Biochemist: The target is a DUF1905 domain-containing protein from Actinomycetota: MEHEFEFDAQLRLWDARKSDSWTFADLPTSVADEIADLAEGVARGFGSVRVEVTIGTSTWRTSIFPGATTYVLPVKAAVRRAQGVEAGDVARVRLGLVDV

The starting binder is a nanobody: DVQLVESGGGLVQPGGSLRLSCAASGFTDLAFAEGWFRQAPGKEREFIGAIYVGGGLRFYAVSEWGRFTISRDNSKNTLYLQMNSLRPEDTAVYYCAALTMNDNPDEDFSEYWGQGTLVTVSS

Modelled complex:
């Protein structure tokens, strides 16, 4: 990937109401700033950016979304189960831009 | 199944205010995000802002900061866009949209769109 990033991120729950199955990671602000510059003009609906993500042995394609201070990366249940991670844990994330 | 219906558009004078509504129905779970977009004649569709449902977070495109406010009434399953200090360049068709998140290996998110409501800002 020409634009690839690697960082640690803490997983956290989306709001505690009916979204227990939704867990996400905040990107470091320095990484998010670089991505925002690279994605200028090519961001998708809702300001999202298409990415390929690796956590442990799981690699999948998804989108990151603008949050209040940084991009947020949803981490789906299948990946969390395969890697044995949950909200509160720190995961090593490798993330590459797909359509940039 | 899933329907998003915008209402509240119309003709308004410069400097005026307008509140758009988007009634949502047919969702089996809460949407991940709900937002507003607009498309002026001859221009590409422009993102205005969104709410992450359940989390309460809001974000807006920088160009519209301060004049527009997004809110939601969960009891009516309705998203709102409050527009203040309207200008002729705000003339556009306004769309609401929603994202749902799923574990379907073919698609991570599904997008749903309303049909749009026209806002005309003119004297």
């Amino acid at each position: 990937m020409e634009h690839e990033f690697e960082f640690d991120a803490q997983l956290r729950l989306w709001d505690a109401r009916k979204s227990d199955s939704w867990t996400f990671a905040d990107l470091p602000t320095s990484v998010a700033d670089e991505i925002a510059d690279l994605a200028e003009g090519v961001a998708r609906g809702f300001g999202s950016v298409r990415v390929e993500v690796t956590i442990g042995t799981s690699t999948w394609r998804t989108s990151i979304f603008p949050g209040a201070t940084t991009y947020v990366l949803p981490v789906k249940a299948a990946v969390r189960r395969a890697q044995g991670v949950e909200a509160g844990d720190v995961a090593r994330v490798r993330l590459g831009l797909v359509d940039v | 199944d899933v329907q998003l219906v915008e209402s509240g558009g119309g003709l308004v004078q410069p400097g005026g205010s307008l509140r758009l509504s988007c009634a949502a129905s047919g969702f089996t779970d809460l949407a991940f995000a709900e937002g507003w977009f607009r498309q002026a004649p001859g221009k590409e569709r422009e993102f205005i802002g969104a709410i992450y449902v359940g989390g309460g977070l809001r974000f807006y495109a920088v160009s519209e900061w301060g004049r527009f406010t997004i809110s939601r009434d969960n009891s009516k399953n309705t998203l709102y866009l409050q527009m203040n200090s309207l200008r002729p360049e705000d003339t556009a068709v306004y769309y609401c949209a929603a994202l749902t998140m799923n574990d379907n290996p073919d698609e991570d998110f599904s997008e749903y769109w309303g049909q749009g409501t026209l806002v005309t800002v003119s004297s």

How does it sit, numbering each chain sequentially rather than by an antibody scheme?

Structural biologist: Its Ala33, Phe37, Phe47, Ala50, Ala97 and Leu99 gather around Phe46 in a target loop. Binder Phe32, Tyr52, Met101 and Phe109 cover a largely aromatic surface formed by target Trp14, Trp22, Phe65 and Pro74. All structures and outcomes here are computed predictions, with no binding measured.

Biochemist: What does leucine 57 to tyrosine do?

Structural biologist: The calculation favors it. In CDR2, Leu57 has no lasting contact, whereas Tyr57 lies against target Gly67 and Ala68 and hydrogen-bonds to the Gly67 backbone. A flat ring with a polar tip probably suits this loop, where small side chains leave the backbone accessible. This mutant becomes the parent sequence, the running best against which substitutions are judged.

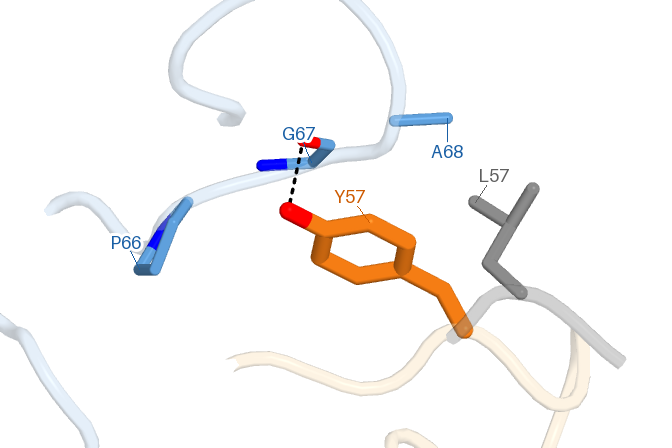
Leucine 57 to tyrosine, with the old side chain gray, the new one orange, and target Pro66, Gly67 and Ala68 blue. Here and below, any dashes link polar atoms that lie close in one sampled model; the text counts only contacts that most of the models share.

Biochemist: And glycine 35 to valine, in CDR1?

Structural biologist: That is disfavored. Gly35 only grazes target Phe46. Valine meets the ring properly, but binder Ala33 and Ala50 lose it, even as binder Glu111 gains contact. Added bulk seems to disturb how Phe46 sits in its pocket.

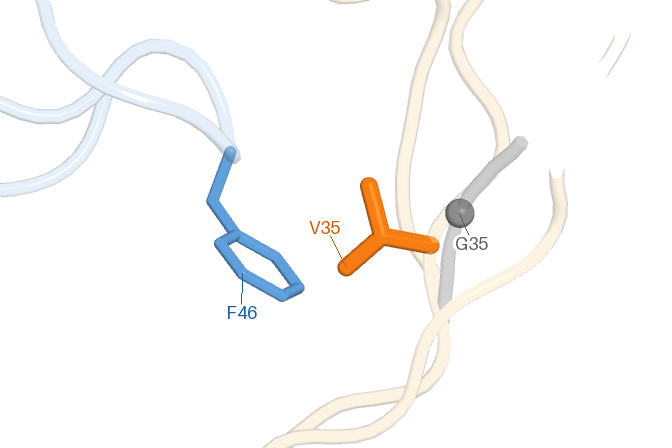
Glycine 35 to valine, beside target Phe46.

Biochemist: What about phenylalanine 32 to histidine?

Structural biologist: It is disfavored by the calculation. Phe32, in CDR1, nestles among target Trp22, Phe24 and Phe65, while histidine merely brushes Trp22. The smaller, more polar ring is presumably a poor match for this hydrophobic cluster.

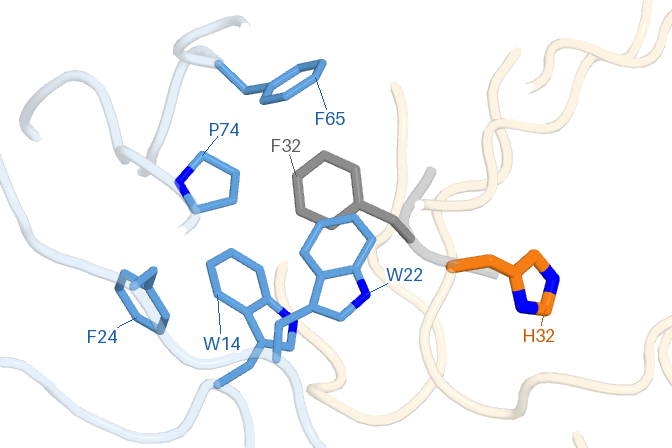
Phenylalanine 32 to histidine, among target Trp14, Trp22, Phe24 and Phe65.

Biochemist: Suppose tyrosine 57 to arginine comes with aspartate 108 to proline.

Structural biologist: The calculation is indifferent. Arg57 keeps the hydrogen bond to target Gly67 and the contact with Ala68. In CDR3, Asp108 gives up hydrogen bonds to target Trp60 and Thr62 and a salt bridge to Lys76, and proline rests against target Trp22 and Pro74 instead. The pose shifts, and binder Asp29 pairs with target Lys18. Gains may offset losses, and the parent sequence stays.

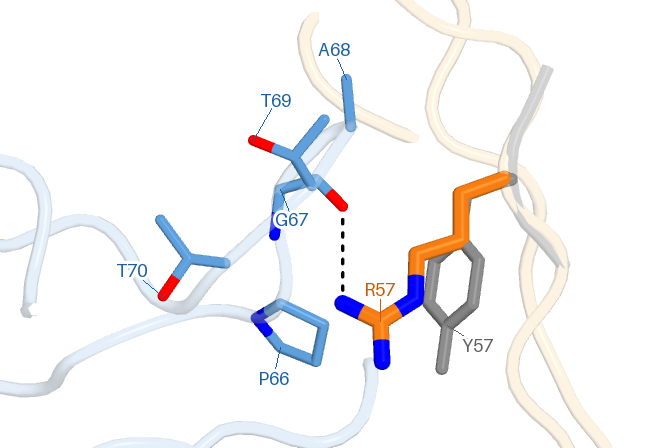
Tyrosine 57 to arginine near target Gly67 and Ala68, with the old binder laid onto the new pose.

Biochemist: How does alanine 31 to isoleucine fare?

Structural biologist: It is neither favored nor disfavored. Ala31 in CDR1 skims target Trp22, and isoleucine finds no stable partner, so its extra surface appears unused. Binder Tyr57 loses its hydrogen bond to target Gly67 without evident cost.

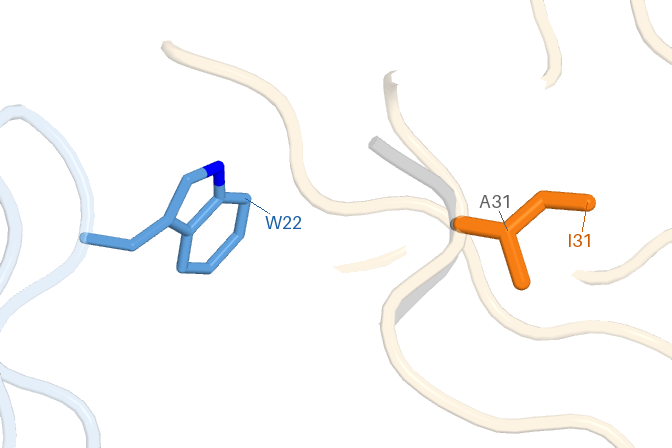
Alanine 31 to isoleucine, beside target Trp22.

Biochemist: And tyrosine 52 to leucine, in CDR2?

Structural biologist: This mutant comes out about level. Tyr52 contacts target Trp14 and Phe65 and hydrogen-bonds to the Phe46 backbone, while leucine keeps only Phe65. New contacts elsewhere, such as binder Phe59 with target Phe46, may compensate. Tyrosine stays in the parent sequence.

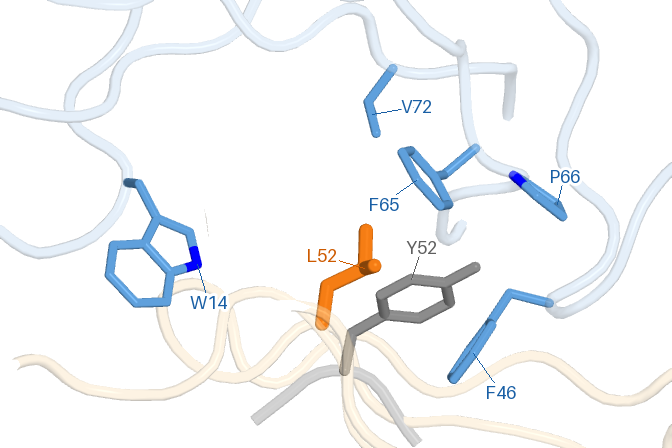
Tyrosine 52 to leucine, with target Trp14, Phe46 and Phe65.

Biochemist: What happens with aspartate 103 to glutamate?

Structural biologist: The calculation has no real preference. Either CDR3 side chain makes only glancing contact with target Ala77 and Ala78, in a helix, and glutamate also brushes Lys76. The same charge with longer reach apparently adds little, so aspartate remains.

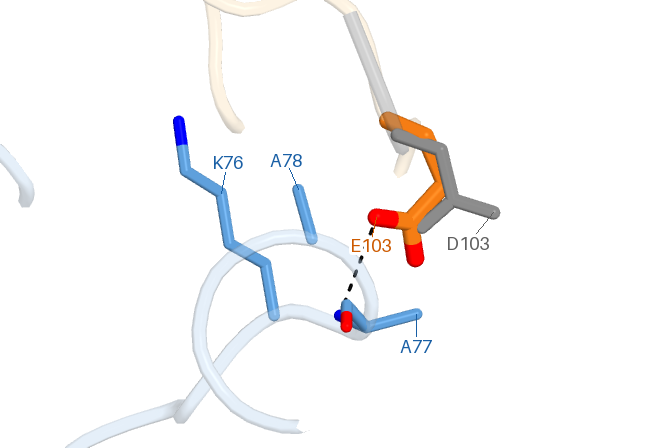
Aspartate 103 to glutamate, near target Lys76, Ala77 and Ala78.

Biochemist: Take tyrosine 52 to phenylalanine together with leucine 99 to glutamate.

Structural biologist: The pair is strongly disfavored, and the binder cannot be placed reliably, so there are no new contacts to read. In the parent sequence, Leu99 of CDR3 lies against target Phe46 and Phe65. Burying a charge there is plausibly costly, but position 52 also loses its hydroxyl, and the two effects cannot be separated.

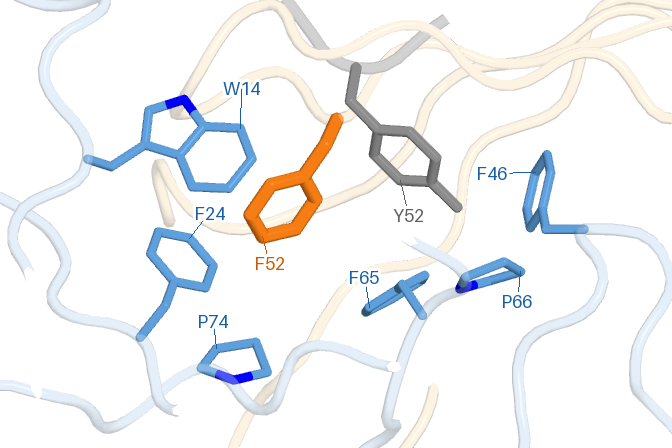
Tyrosine 52 to phenylalanine, with target Trp14, Phe46, Phe65 and Pro66.

Biochemist: How about glycine 54 to isoleucine with phenylalanine 59 to tryptophan?

Structural biologist: These CDR2 substitutions are strongly favored by the calculation. Gly54 hardly reaches target Trp14, whereas isoleucine leans on both Trp14 and Asp15. Trp59 keeps the old contact with target Pro66, drops Gly47 and hydrogen-bonds to the Phe46 backbone, which a phenylalanine ring cannot do. Binder Tyr52 switches its hydrogen bond from target Phe46 to Pro66. Added hydrophobic surface, the new donor or both could explain the gain. Both substitutions enter the parent sequence.

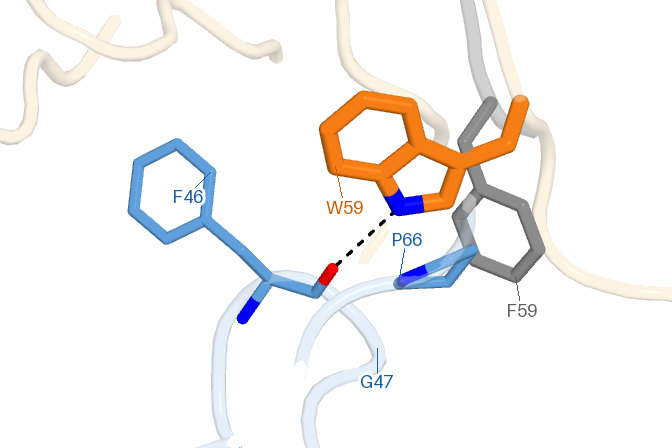
Phenylalanine 59 to tryptophan, beside target Phe46, Gly47 and Pro66.

Biochemist: On that background, what does tyrosine 52 to isoleucine do?

Structural biologist: It is heavily disfavored. Isoleucine still meets target Trp14 but loses both the packing and the hydrogen bond with Pro66, and binder Ile54 slips off Trp14. Since leucine is tolerated in the earlier parent sequence, the cause may be isoleucine's branching near the backbone, or a greater reliance on tyrosine in the altered CDR2.

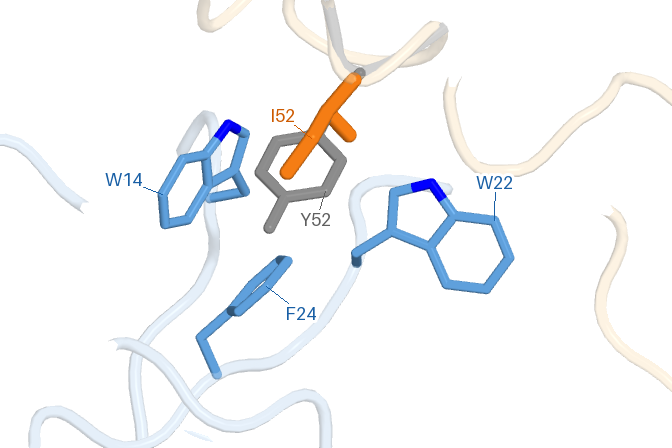
Tyrosine 52 to isoleucine near target Trp14, Trp22 and Phe24, with the old binder laid onto the new pose.

Biochemist: And methionine 101 to tyrosine, in CDR3?

Structural biologist: This one is favored and is carried forward. Tyrosine keeps methionine's contacts with target Trp22 and Phe24, adds Pro74, and hydrogen-bonds to Trp22 through its own backbone. Nearby, binder Asp103 gains a backbone hydrogen bond with target Ala77 and a salt bridge to Arg80, while binder Asp108 loses its bonds to target Thr62 and Lys76. The broad ring may seat CDR3 better against the helix.

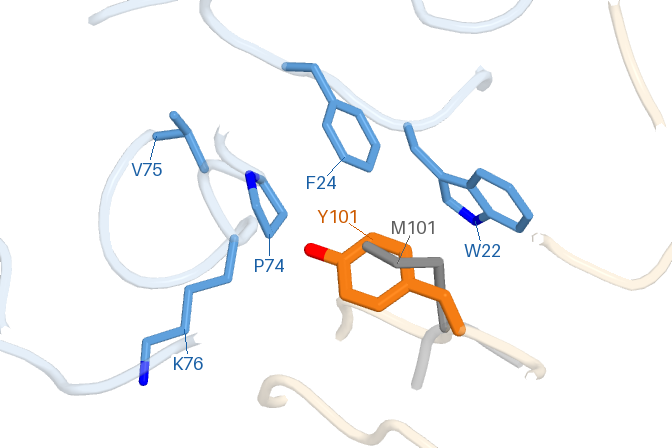
Methionine 101 to tyrosine, with target Trp22, Phe24 and Pro74.

Biochemist: What of phenylalanine 109 to leucine?

Structural biologist: The calculation disfavors it by a wide margin. Phe109 in CDR3 spans target Phe65 and Pro74, but leucine reaches only Phe65. Binder Asp103 also loses its hold on target Lys76, Ala77 and Arg80, suggesting that the ring supports the surrounding loop.

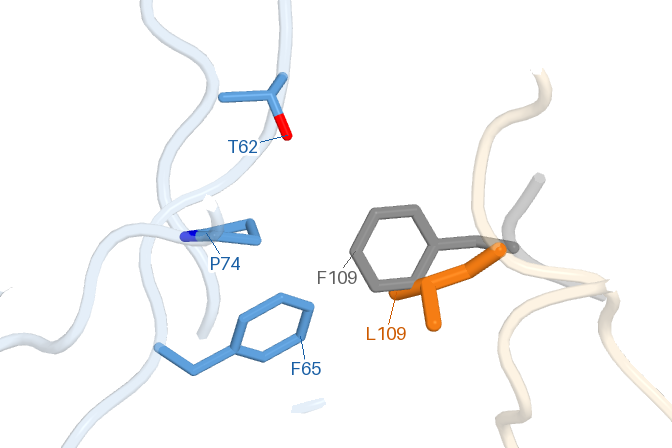
Phenylalanine 109 to leucine, near target Thr62, Phe65 and Pro74.

Biochemist: Suppose tyrosine 52 to isoleucine is paired with asparagine 104 to glutamate.

Structural biologist: That mutant is strongly disfavored. In CDR3, Glu104 stays against target Ala77 and replaces asparagine's hydrogen bond to Arg81 with a salt bridge. But Ile52 lacks the bond to target Pro66, and binder Tyr101 and Asp103 lose their backbone hydrogen bonds. Given its effect alone, isoleucine is the likelier cause.

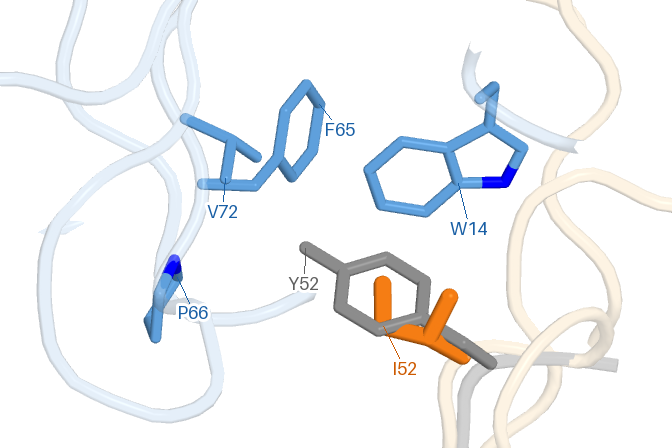
Tyrosine 52 to isoleucine, with target Trp14, Phe65 and Pro66.

Biochemist: And tyrosine 52 to glycine?

Structural biologist: It too is sharply disfavored. Without a side chain, the contact with target Trp14 and the hydrogen bond to Pro66 both vanish. Other contacts hold, which points to a direct contribution from tyrosine.

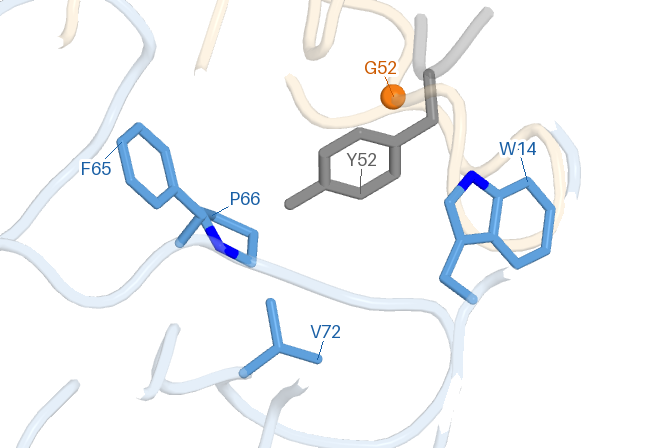
Tyrosine 52 to glycine, with target Trp14, Phe65 and Pro66.

Biochemist: How does aspartate 103 to valine compare?

Structural biologist: The calculation disfavors it. Aspartate engages target Lys76, Ala77 and Arg80, whereas valine just grazes Trp22 and cannot form a salt bridge. Binder Asn104 also lets go of target Ala77 and Arg81. The negative charge probably helps hold CDR3 against this basic patch.

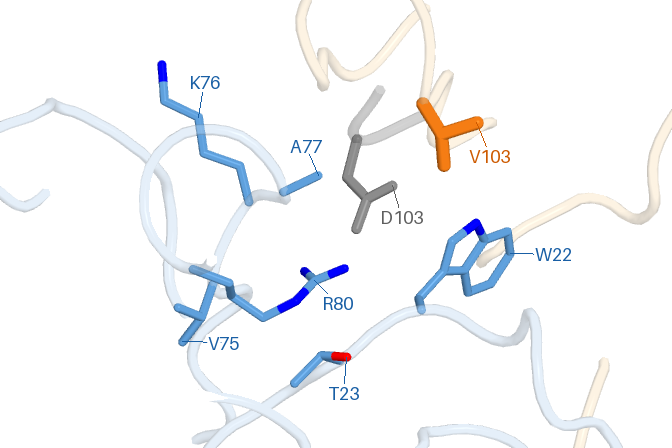
Aspartate 103 to valine, with target Trp22, Lys76, Ala77 and Arg80.

Biochemist: What about phenylalanine 32 to tyrosine?

Structural biologist: It is disfavored. Both rings contact target Trp14, Trp22, Phe24 and Phe65, so the local contacts do not explain it. The hydroxyl may nudge the fit, since binder Ala33 loses target Phe46, and binder Tyr101 and Asn104 lose hydrogen bonds.

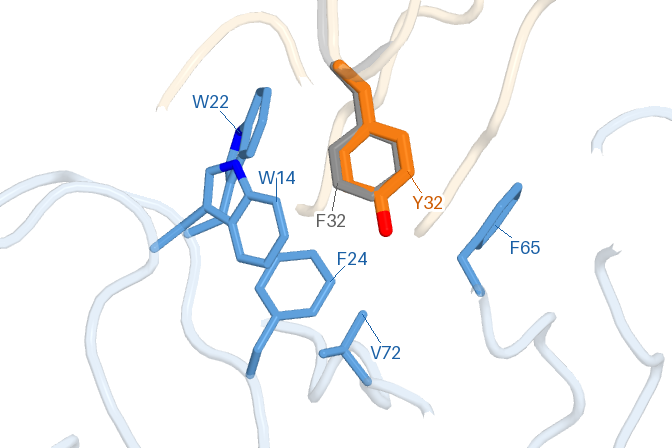
Phenylalanine 32 to tyrosine, among target Trp14, Trp22, Phe24 and Phe65.

Biochemist: Which design ranks highest overall?

Structural biologist: The one combining leucine 57 to tyrosine, glycine 54 to isoleucine, phenylalanine 59 to tryptophan and methionine 101 to tyrosine. It is strongly favored over the start, and its interface is predicted with confidence.

Its sequence is: DVQLVESGGGLVQPGGSLRLSCAASGFTDLAFAEGWFRQAPGKEREFIGAIYVIGGYRWYAVSEWGRFTISRDNSKNTLYLQMNSLRPEDTAVYYCAALTYNDNPDEDFSEYWGQGTLVTVSS

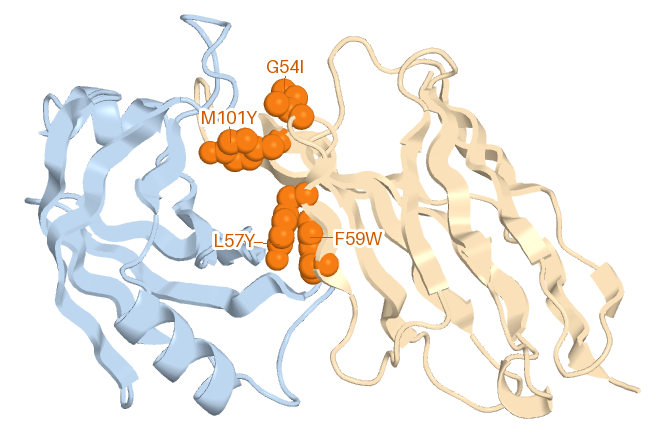
The whole final complex, target pale blue and binder pale orange, with side chains that differ from the start as orange spheres.

Biochemist: So what does this target want from a binder?

Structural biologist: The predictions favor a hydrophobic pocket for target Phe46, lined by binder residues including Phe37, Phe47 and Leu99, with Gly35 leaving room. Over the target's aromatic surface they prefer rings: phenylalanine at binder positions 32 and 109, and tyrosine at 101. In CDR2 they favor Tyr52, Tyr57 and Trp59, aromatics that can hydrogen-bond to the target's loop backbone, although Trp59 is assessed only together with the hydrophobic Ile54. At the target's basic helix, they favor keeping binder Asp103.

On the binder, they argue against valine at 35 or 103, more polar rings at 32, leucine at 109, isoleucine or glycine at 52 and, less certainly, a charge at 99.